# Mutating a Minibinder for Orotate Phosphoribosyltransferase

The target is orotate phosphoribosyltransferase from the TACK group.

Target sequence: MNVADILKRIGAVQIGEFILSSGRMSRVYVDLRKLPSYPQAFKEVTQAMARVASRLNFDFICGIAVGGLPLATAVAYEMEKRLIYVRKEKKEHGTGKIIEGDFEPGAKVLVLDDVATTGASILHAVKVLRSAGLVVEESLVVVDRLEGAREALYEAGVRLYALVTLKDLLGGGESGV

Starting binder sequence: NHTEEEDEELAEREYDEALALLLEYYDENGGTTRQAVRYFMSLVDESDDAEWVLEEARKFVAQ

Predicted starting complex, target first:
Amino acid sequence: MNVADILKRIGAVQIGEFILSSGRMSRVYVDLRKLPSYPQAFKEVTQAMARVASRLNFDFICGIAVGGLPLATAVAYEMEKRLIYVRKEKKEHGTGKIIEGDFEPGAKVLVLDDVATTGASILHAVKVLRSAGLVVEESLVVVDRLEGAREALYEAGVRLYALVTLKDLLGGGESGV
Amino acid sequence: NHTEEEDEELAEREYDEALALLLEYYDENGGTTRQAVRYFMSLVDESDDAEWVLEEARKFVAQ
């Protein structure tokens, strides 16, 4: 069973259909927060992520808390890779991000997350990691919603990989019908 | 009642909305994705506060 079918089966991806005067419309809901509650699905997605990551060149995996951290932890564990993560921290001026874990300046980091929309949270994590002296050139997500993340990350020097895209999720669906 | 998890998810949505506004603004005004990303990164370089970043993006696109 492919990743798209797995995500649909557990309800992490849902396709809603509307009938409008212009025709039938589809809306895709993506929420991977429930993925760890389904051990077999979580294992399969973790293994699929690890297979893609195994073809990339990096020293550390970095998760983005909170939504992306369970998956990043599982992938790092599966691959026996070191794990760090970016999380929120209160600062004198609002809130900020910090890096949890040990690392060396100059190390290459794969940024792992569950869903990419515009790529904004990944871009922020990239800024935080680079400010700490880390090299970030690649990111991997389970779902790319095709809302501009690949192009935005490319402009920041980061190549985005995804297990599935929104188009894949609609693969036998009613896109444009 | 905000938990730490809820605050992180809010920040993710705020960053996402900020970049989406900038992308839309530059697309509608003859600009590029590169310009939108550069401006977004300038905001996050100035502050790690997602609410502030979103507020600045809103002010920018409204002028």

All structures and binding effects described here are computed predictions, and experiments might show something different.

## Trial 1: Val44→Glu

Val44→Glu, in the binder's second helix, leaves predicted binding about the same. Valine rests against target His124. Glutamate keeps that contact and adds a hydrogen bond to the histidine and a backbone hydrogen bond to target Lys127. Elsewhere, binder Leu23 reaches target Thr118, but binder Met41 leaves target Leu123 and Lys127, so gains and losses may cancel. The starting design remains the parent sequence, the best so far and the basis for the next mutation.

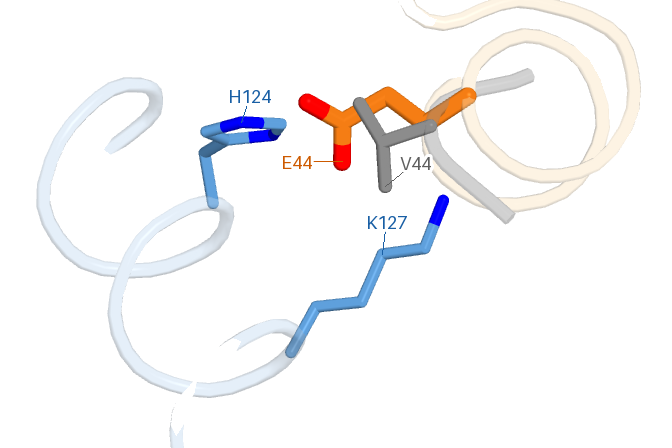
Val44→Glu, with the old side chain in gray, the new one in orange, and target His124 and Lys127 in blue. Here and below, any dashes link polar atoms that lie close in one sampled model; the description keeps to bonds found in a majority of the models.

## Trial 2: Thr33→Met

With Thr33→Met in helix 2, the design is expected to be a weaker binder. Threonine hydrogen-bonds to target Glu151 and lies against both Glu151 and Glu155. The variant cannot be placed reliably, but methionine's lack of a hydroxyl for that bond is a plausible cause. Thr33 stays.

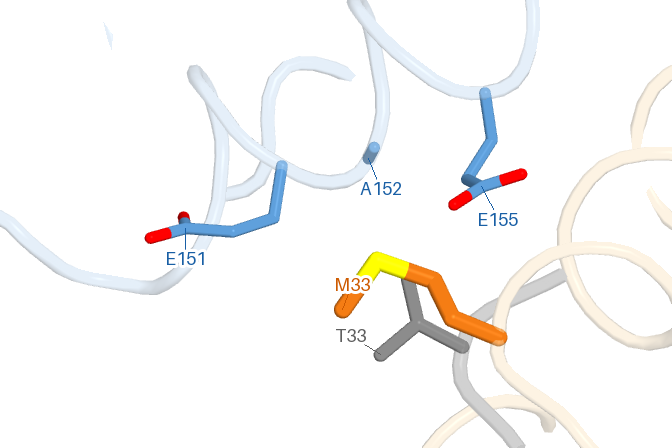
Thr33→Met beside target Glu151, Ala152 and Glu155.

## Trial 3: Leu19→Ala

The Leu19→Ala variant, altered in helix 1, is predicted to bind far worse. Leucine covers target Thr118 and Ala120, whose small side chains offer nonpolar surface. No dependable bound structure emerges for the variant, though alanine's single methyl group is probably too short to fill the same space. The parent sequence keeps leucine.

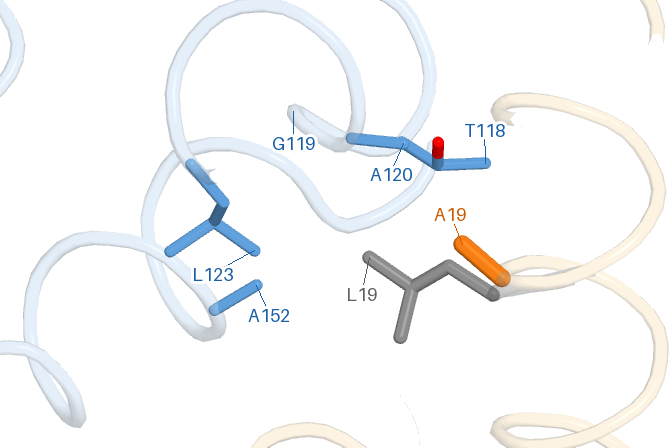
Leu19→Ala with target Thr118, Gly119, Ala120, Leu123 and Ala152.

## Trial 4: Phe40→Leu

Phe40→Leu in helix 2 is expected to give a much weaker binder. The phenyl ring sits against target Ala120 and Leu123, whereas the variant's placement is uncertain. Since leucine is also hydrophobic, the result suggests that the ring's size or flat shape matters. The mutation is dropped.

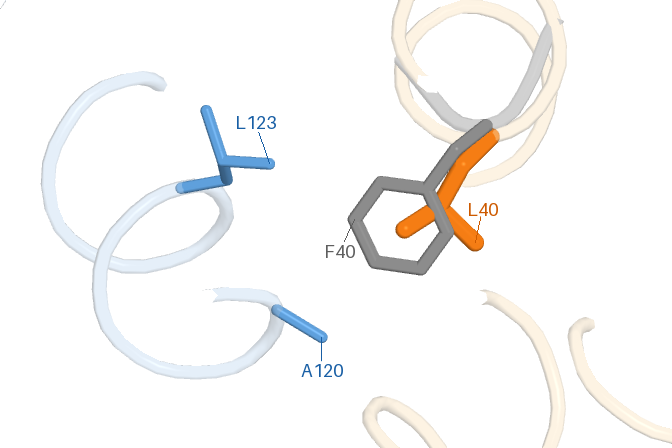
Phe40→Leu, overlaid on the parent's pose, with target Ala120 and Leu123.

## Trial 5: Asp49→Leu

After the binder loop mutation Asp49→Leu, predicted binding is far worse. Aspartate contacts only target Gly94, and the variant has no well-defined position on the target. That modest contact does not explain so large an effect. Asp49 is retained.

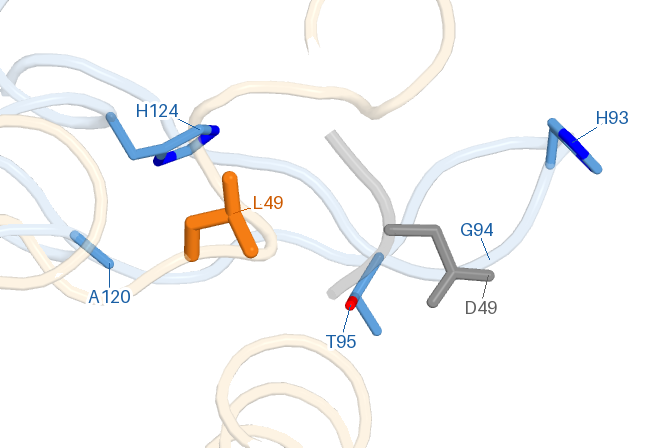
Asp49→Leu, overlaid on the parent's pose, near target His93, Gly94 and Thr95.

## Trial 6: Val37→Ala and Val44→Ile

Together, the helix 2 mutations Val37→Ala and Val44→Ile make little difference to predicted binding. Alanine keeps valine's contacts with target Ala152 and Glu155 but no longer reaches Leu123. Isoleucine extends position 44 from target His124 to Lys127 as well, while binder Met41 loses that lysine. Other gains include a salt bridge from binder Arg38 to target Glu155. The mutations may offset each other or may each be harmless, and neither is kept.

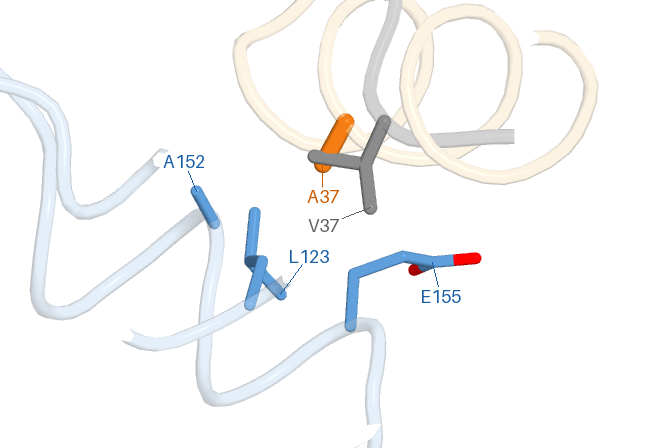
Val37→Ala facing target Leu123, Ala152 and Glu155.

## Trial 7: Tyr15→Leu and Asp16→Glu

A design carrying Tyr15→Leu and Asp16→Glu in helix 1 is expected to be a far weaker binder. In the parent, Tyr15 leans on target His124, and Asp16 hydrogen-bonds to target Thr117 and Thr118. The variant's contacts cannot be assigned with confidence. Glutamate's extra methylene could misalign those hydrogen bonds, but this trial cannot separate that from the loss of the tyrosine ring. The parent sequence stands.

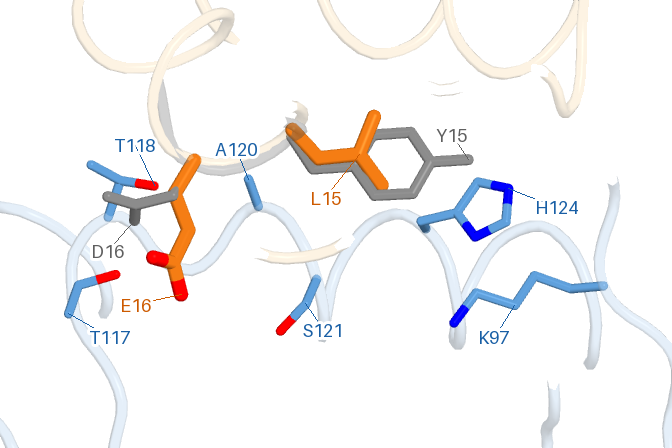
Tyr15→Leu and Asp16→Glu, overlaid on the parent's pose, near target Thr117, Thr118 and His124.

## Trial 8: Glu5→Ala

With Glu5→Ala, early in helix 1, the design is predicted to bind about as well as its parent. Glutamate touches target Val66, while alanine makes no lasting contact, so this interaction appears dispensable. The mutation is not carried forward.

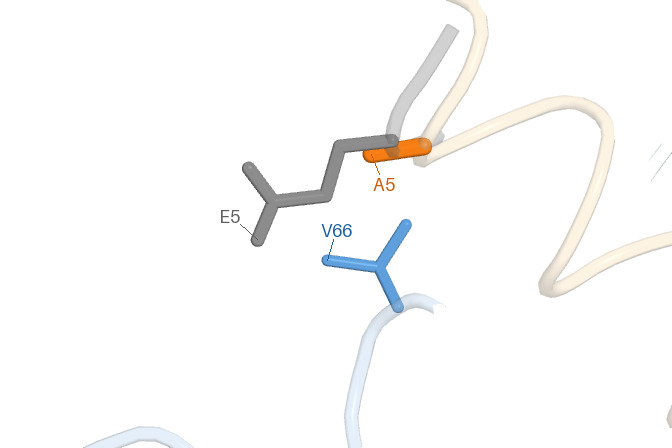
Glu5→Ala near target Val66.

## Trial 9: Val37→Trp and Asp48→Trp

Combining Val37→Trp in helix 2 with Asp48→Trp in the following loop makes predicted binding much worse. Val37 fits among target Leu123, Ala152 and Glu155. Asp48 forms a salt bridge with target Lys91 and touches Thr95 and Gly96. How the variant would sit is unclear: crowding by either bulky ring, the lost charge pair, or both could be responsible. Both mutations are discarded.

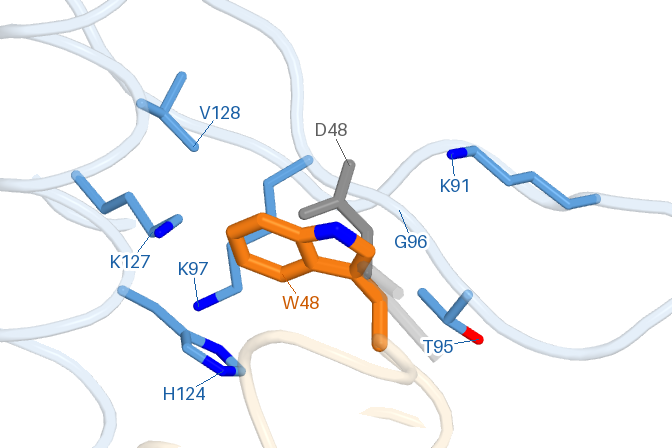
Asp48→Trp with nearby target residues, including Lys91, Thr95 and Gly96.

## Trial 10: Glu8→Ile

A weaker binder is expected from Glu8→Ile in helix 1. Glutamate lies against target Lys88, hydrogen-bonds to its backbone and forms a salt bridge with target Lys97. The variant yields no reliable complex, but isoleucine can make neither polar interaction, which likely explains the decline. Glu8 stays.

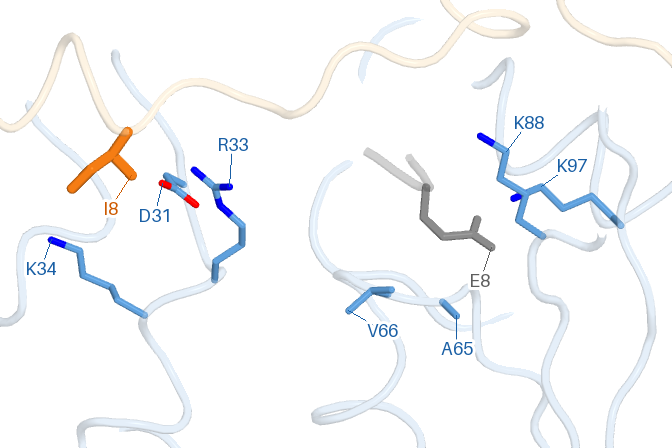
Glu8→Ile, overlaid on the parent's pose, near target Val66, Lys88 and Lys97.

## Trial 11: Asp7→Gln

Predicted binding is essentially unchanged by Asp7→Gln in helix 1. Aspartate only grazes target Lys88, and glutamine just brushes target Lys90, as befits a position at the interface's edge. Binder Thr33 also loses its hydrogen bond to target Glu151, suggesting that this bond alone does not explain Trial 2, where methionine's bulk may also have mattered. The parent sequence is retained.

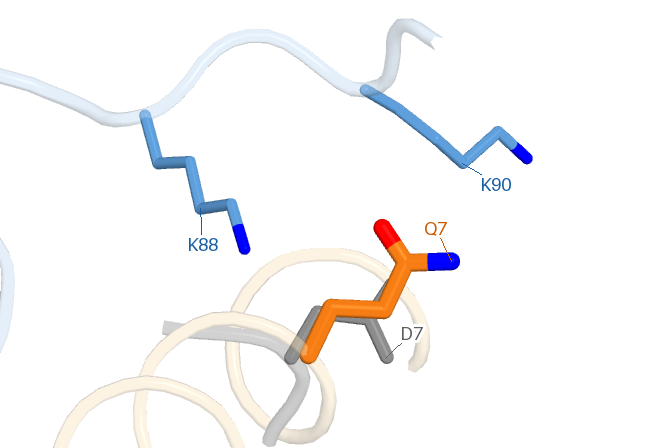
Asp7→Gln near target Lys88 and Lys90.

## Trial 12: Leu23→Met

The Leu23→Met variant, altered in helix 1, is predicted to bind better. Leucine makes no consistent contact in the parent, whereas methionine settles against target Thr118. Its longer, flexible side chain probably extends the nonpolar patch formed by binder Leu19, one helical turn away. This variant becomes the parent sequence.

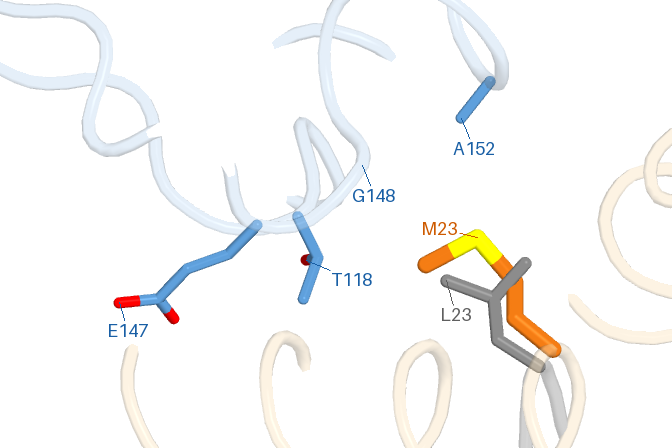
Leu23→Met with target Thr118, Glu147, Gly148 and Ala152.

## Trial 13: Asp45→Leu

With Asp45→Leu in helix 2, the design is expected to be a much weaker binder. In the current parent, aspartate lies against target Lys127 and forms a salt bridge with it. The variant's placement is unresolved, but removing a charge partner for this lysine is a reasonable explanation. Asp45 is kept.

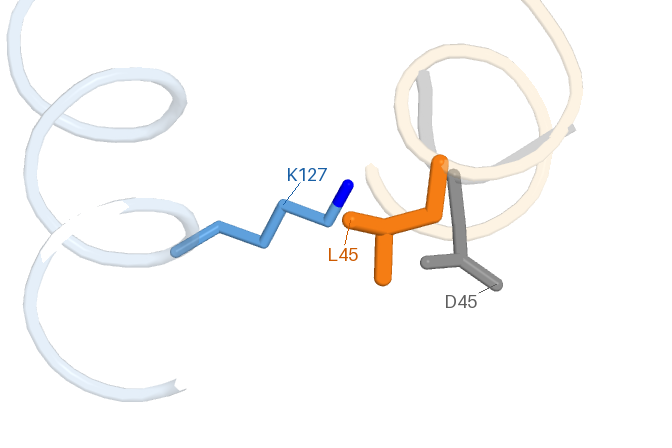
Asp45→Leu, overlaid on the parent's pose, beside target Lys127.

## Trial 14: Tyr15→Leu and Val44→Leu

Pairing Tyr15→Leu in helix 1 with Val44→Leu in helix 2 is expected to give a stronger binder. Both positions still contact target His124, and Leu44 also reaches target Lys127, although binder Val37 loses touch with target Leu123. Leucine's reach toward the lysine may help, but neither mutation is tested alone. Both enter the parent sequence.

Because Leu15 is tolerated here, Asp16→Glu becomes the likelier cause of the loss in Trial 7, though the surrounding sequences differ.

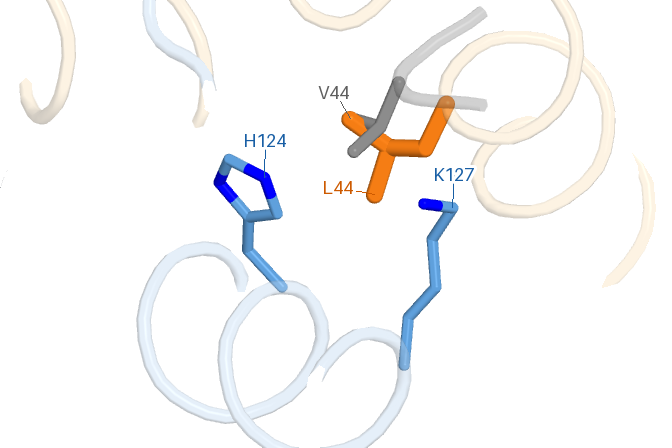
Val44→Leu with target His124 and Lys127.

## Trial 15: Phe40→Tyr

Phe40→Tyr in helix 2 gives a design that is predicted to bind better. Tyrosine preserves the ring's contacts with target Ala120 and Leu123 and adds a hydrogen bond to the Ala120 backbone. Together with Trial 4, this suggests that the site favors an aromatic ring and can also satisfy a hydroxyl.

Distant shifts may contribute: binder Glu8 gains target Val66 and Arg87, and binder Ala11 gains target Glu89, while binder Asp48 leaves target Gly96. Tyr40 joins the parent sequence.

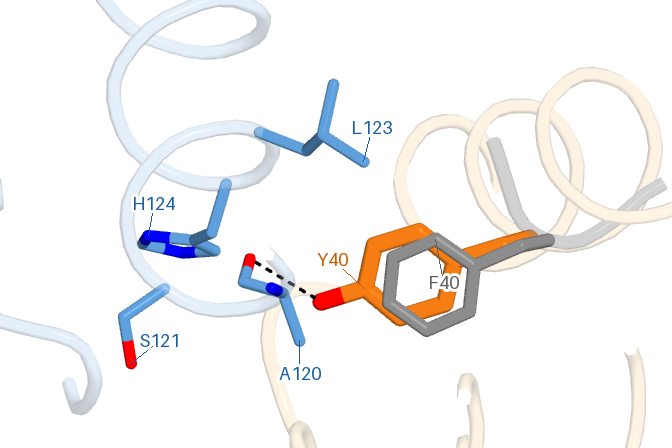
Phe40→Tyr with target Ala120, Ser121, Leu123 and His124.

## Trial 16: Asp16→Asn and Arg34→Lys

With Asp16→Asn in helix 1 and Arg34→Lys in helix 2, the design is predicted to bind worse. Asparagine still hydrogen-bonds to target Thr117 and Thr118, but loses aspartate's close fit against Thr118 and the bond to its backbone. Lysine still touches target Glu155, but without arginine's salt bridge. Contacts also shift elsewhere, notably around binder Glu8. Either conservative mutation could account for the decline, and neither is adopted.

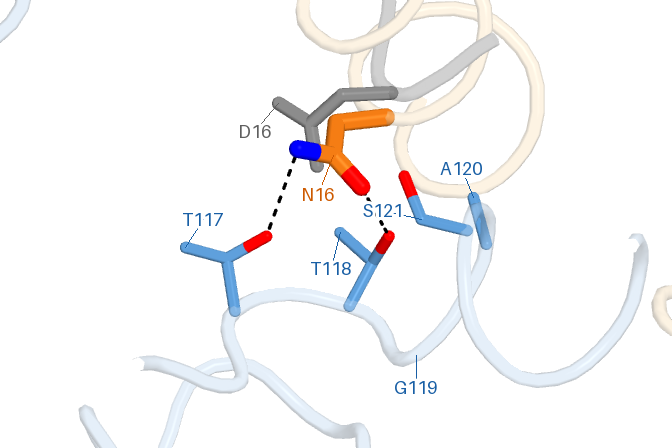
Asp16→Asn beside target Thr117 through Ser121.

## What the target wants from a binder

The best design comes from Trial 15 and carries Tyr15→Leu, Leu23→Met, Phe40→Tyr and Val44→Leu. It is predicted to bind far better than the starting design, and its interface is modelled with confidence.

Final binder sequence: NHTEEEDEELAERELDEALALLMEYYDENGGTTRQAVRYYMSLLDESDDAEWVLEEARKFVAQ

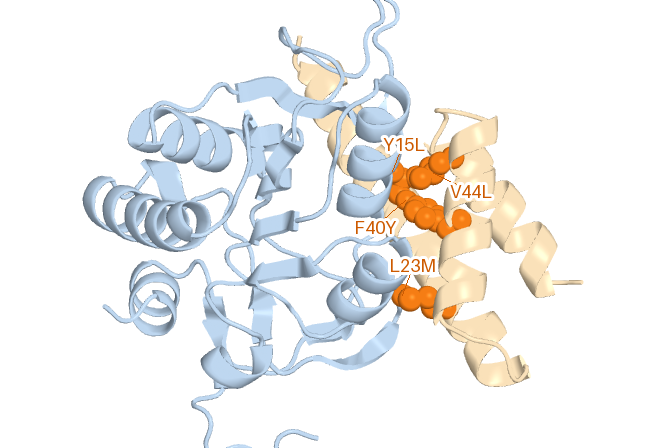
The final complex, with the target in pale blue, the binder in pale orange and the side chains that differ from the start as orange spheres.

The predictions favor nonpolar coverage of the target from Thr118 to Lys127. Binder Leu19 and Met23 cover target Thr118, while an aromatic ring at position 40, preferably tyrosine, meets target Ala120 and Leu123. Leucines at binder positions 15 and 44 are favored as a pair around target His124, although position 44 also tolerates glutamate.

Around this patch, the predictions favor matched polar groups: binder Asp16 for target Thr117 and Thr118, binder Glu8 for the region of target Lys88, and binder Thr33 and Arg34 for target Glu151 and Glu155. The evidence for positions 16 and 34 comes only from paired mutations. Binder Asp45 and Asp49 are worth keeping even though neither shows a steady contact in the final complex, whereas positions 5 and 7 appear more permissive.

The changes to avoid in the binder, on these predictions, are shrinking Leu19 to alanine, removing the ring at position 40, introducing tryptophans at 37 and 48 together, and replacing the polar side chains at 8, 33, 45 or 49 with hydrophobic ones.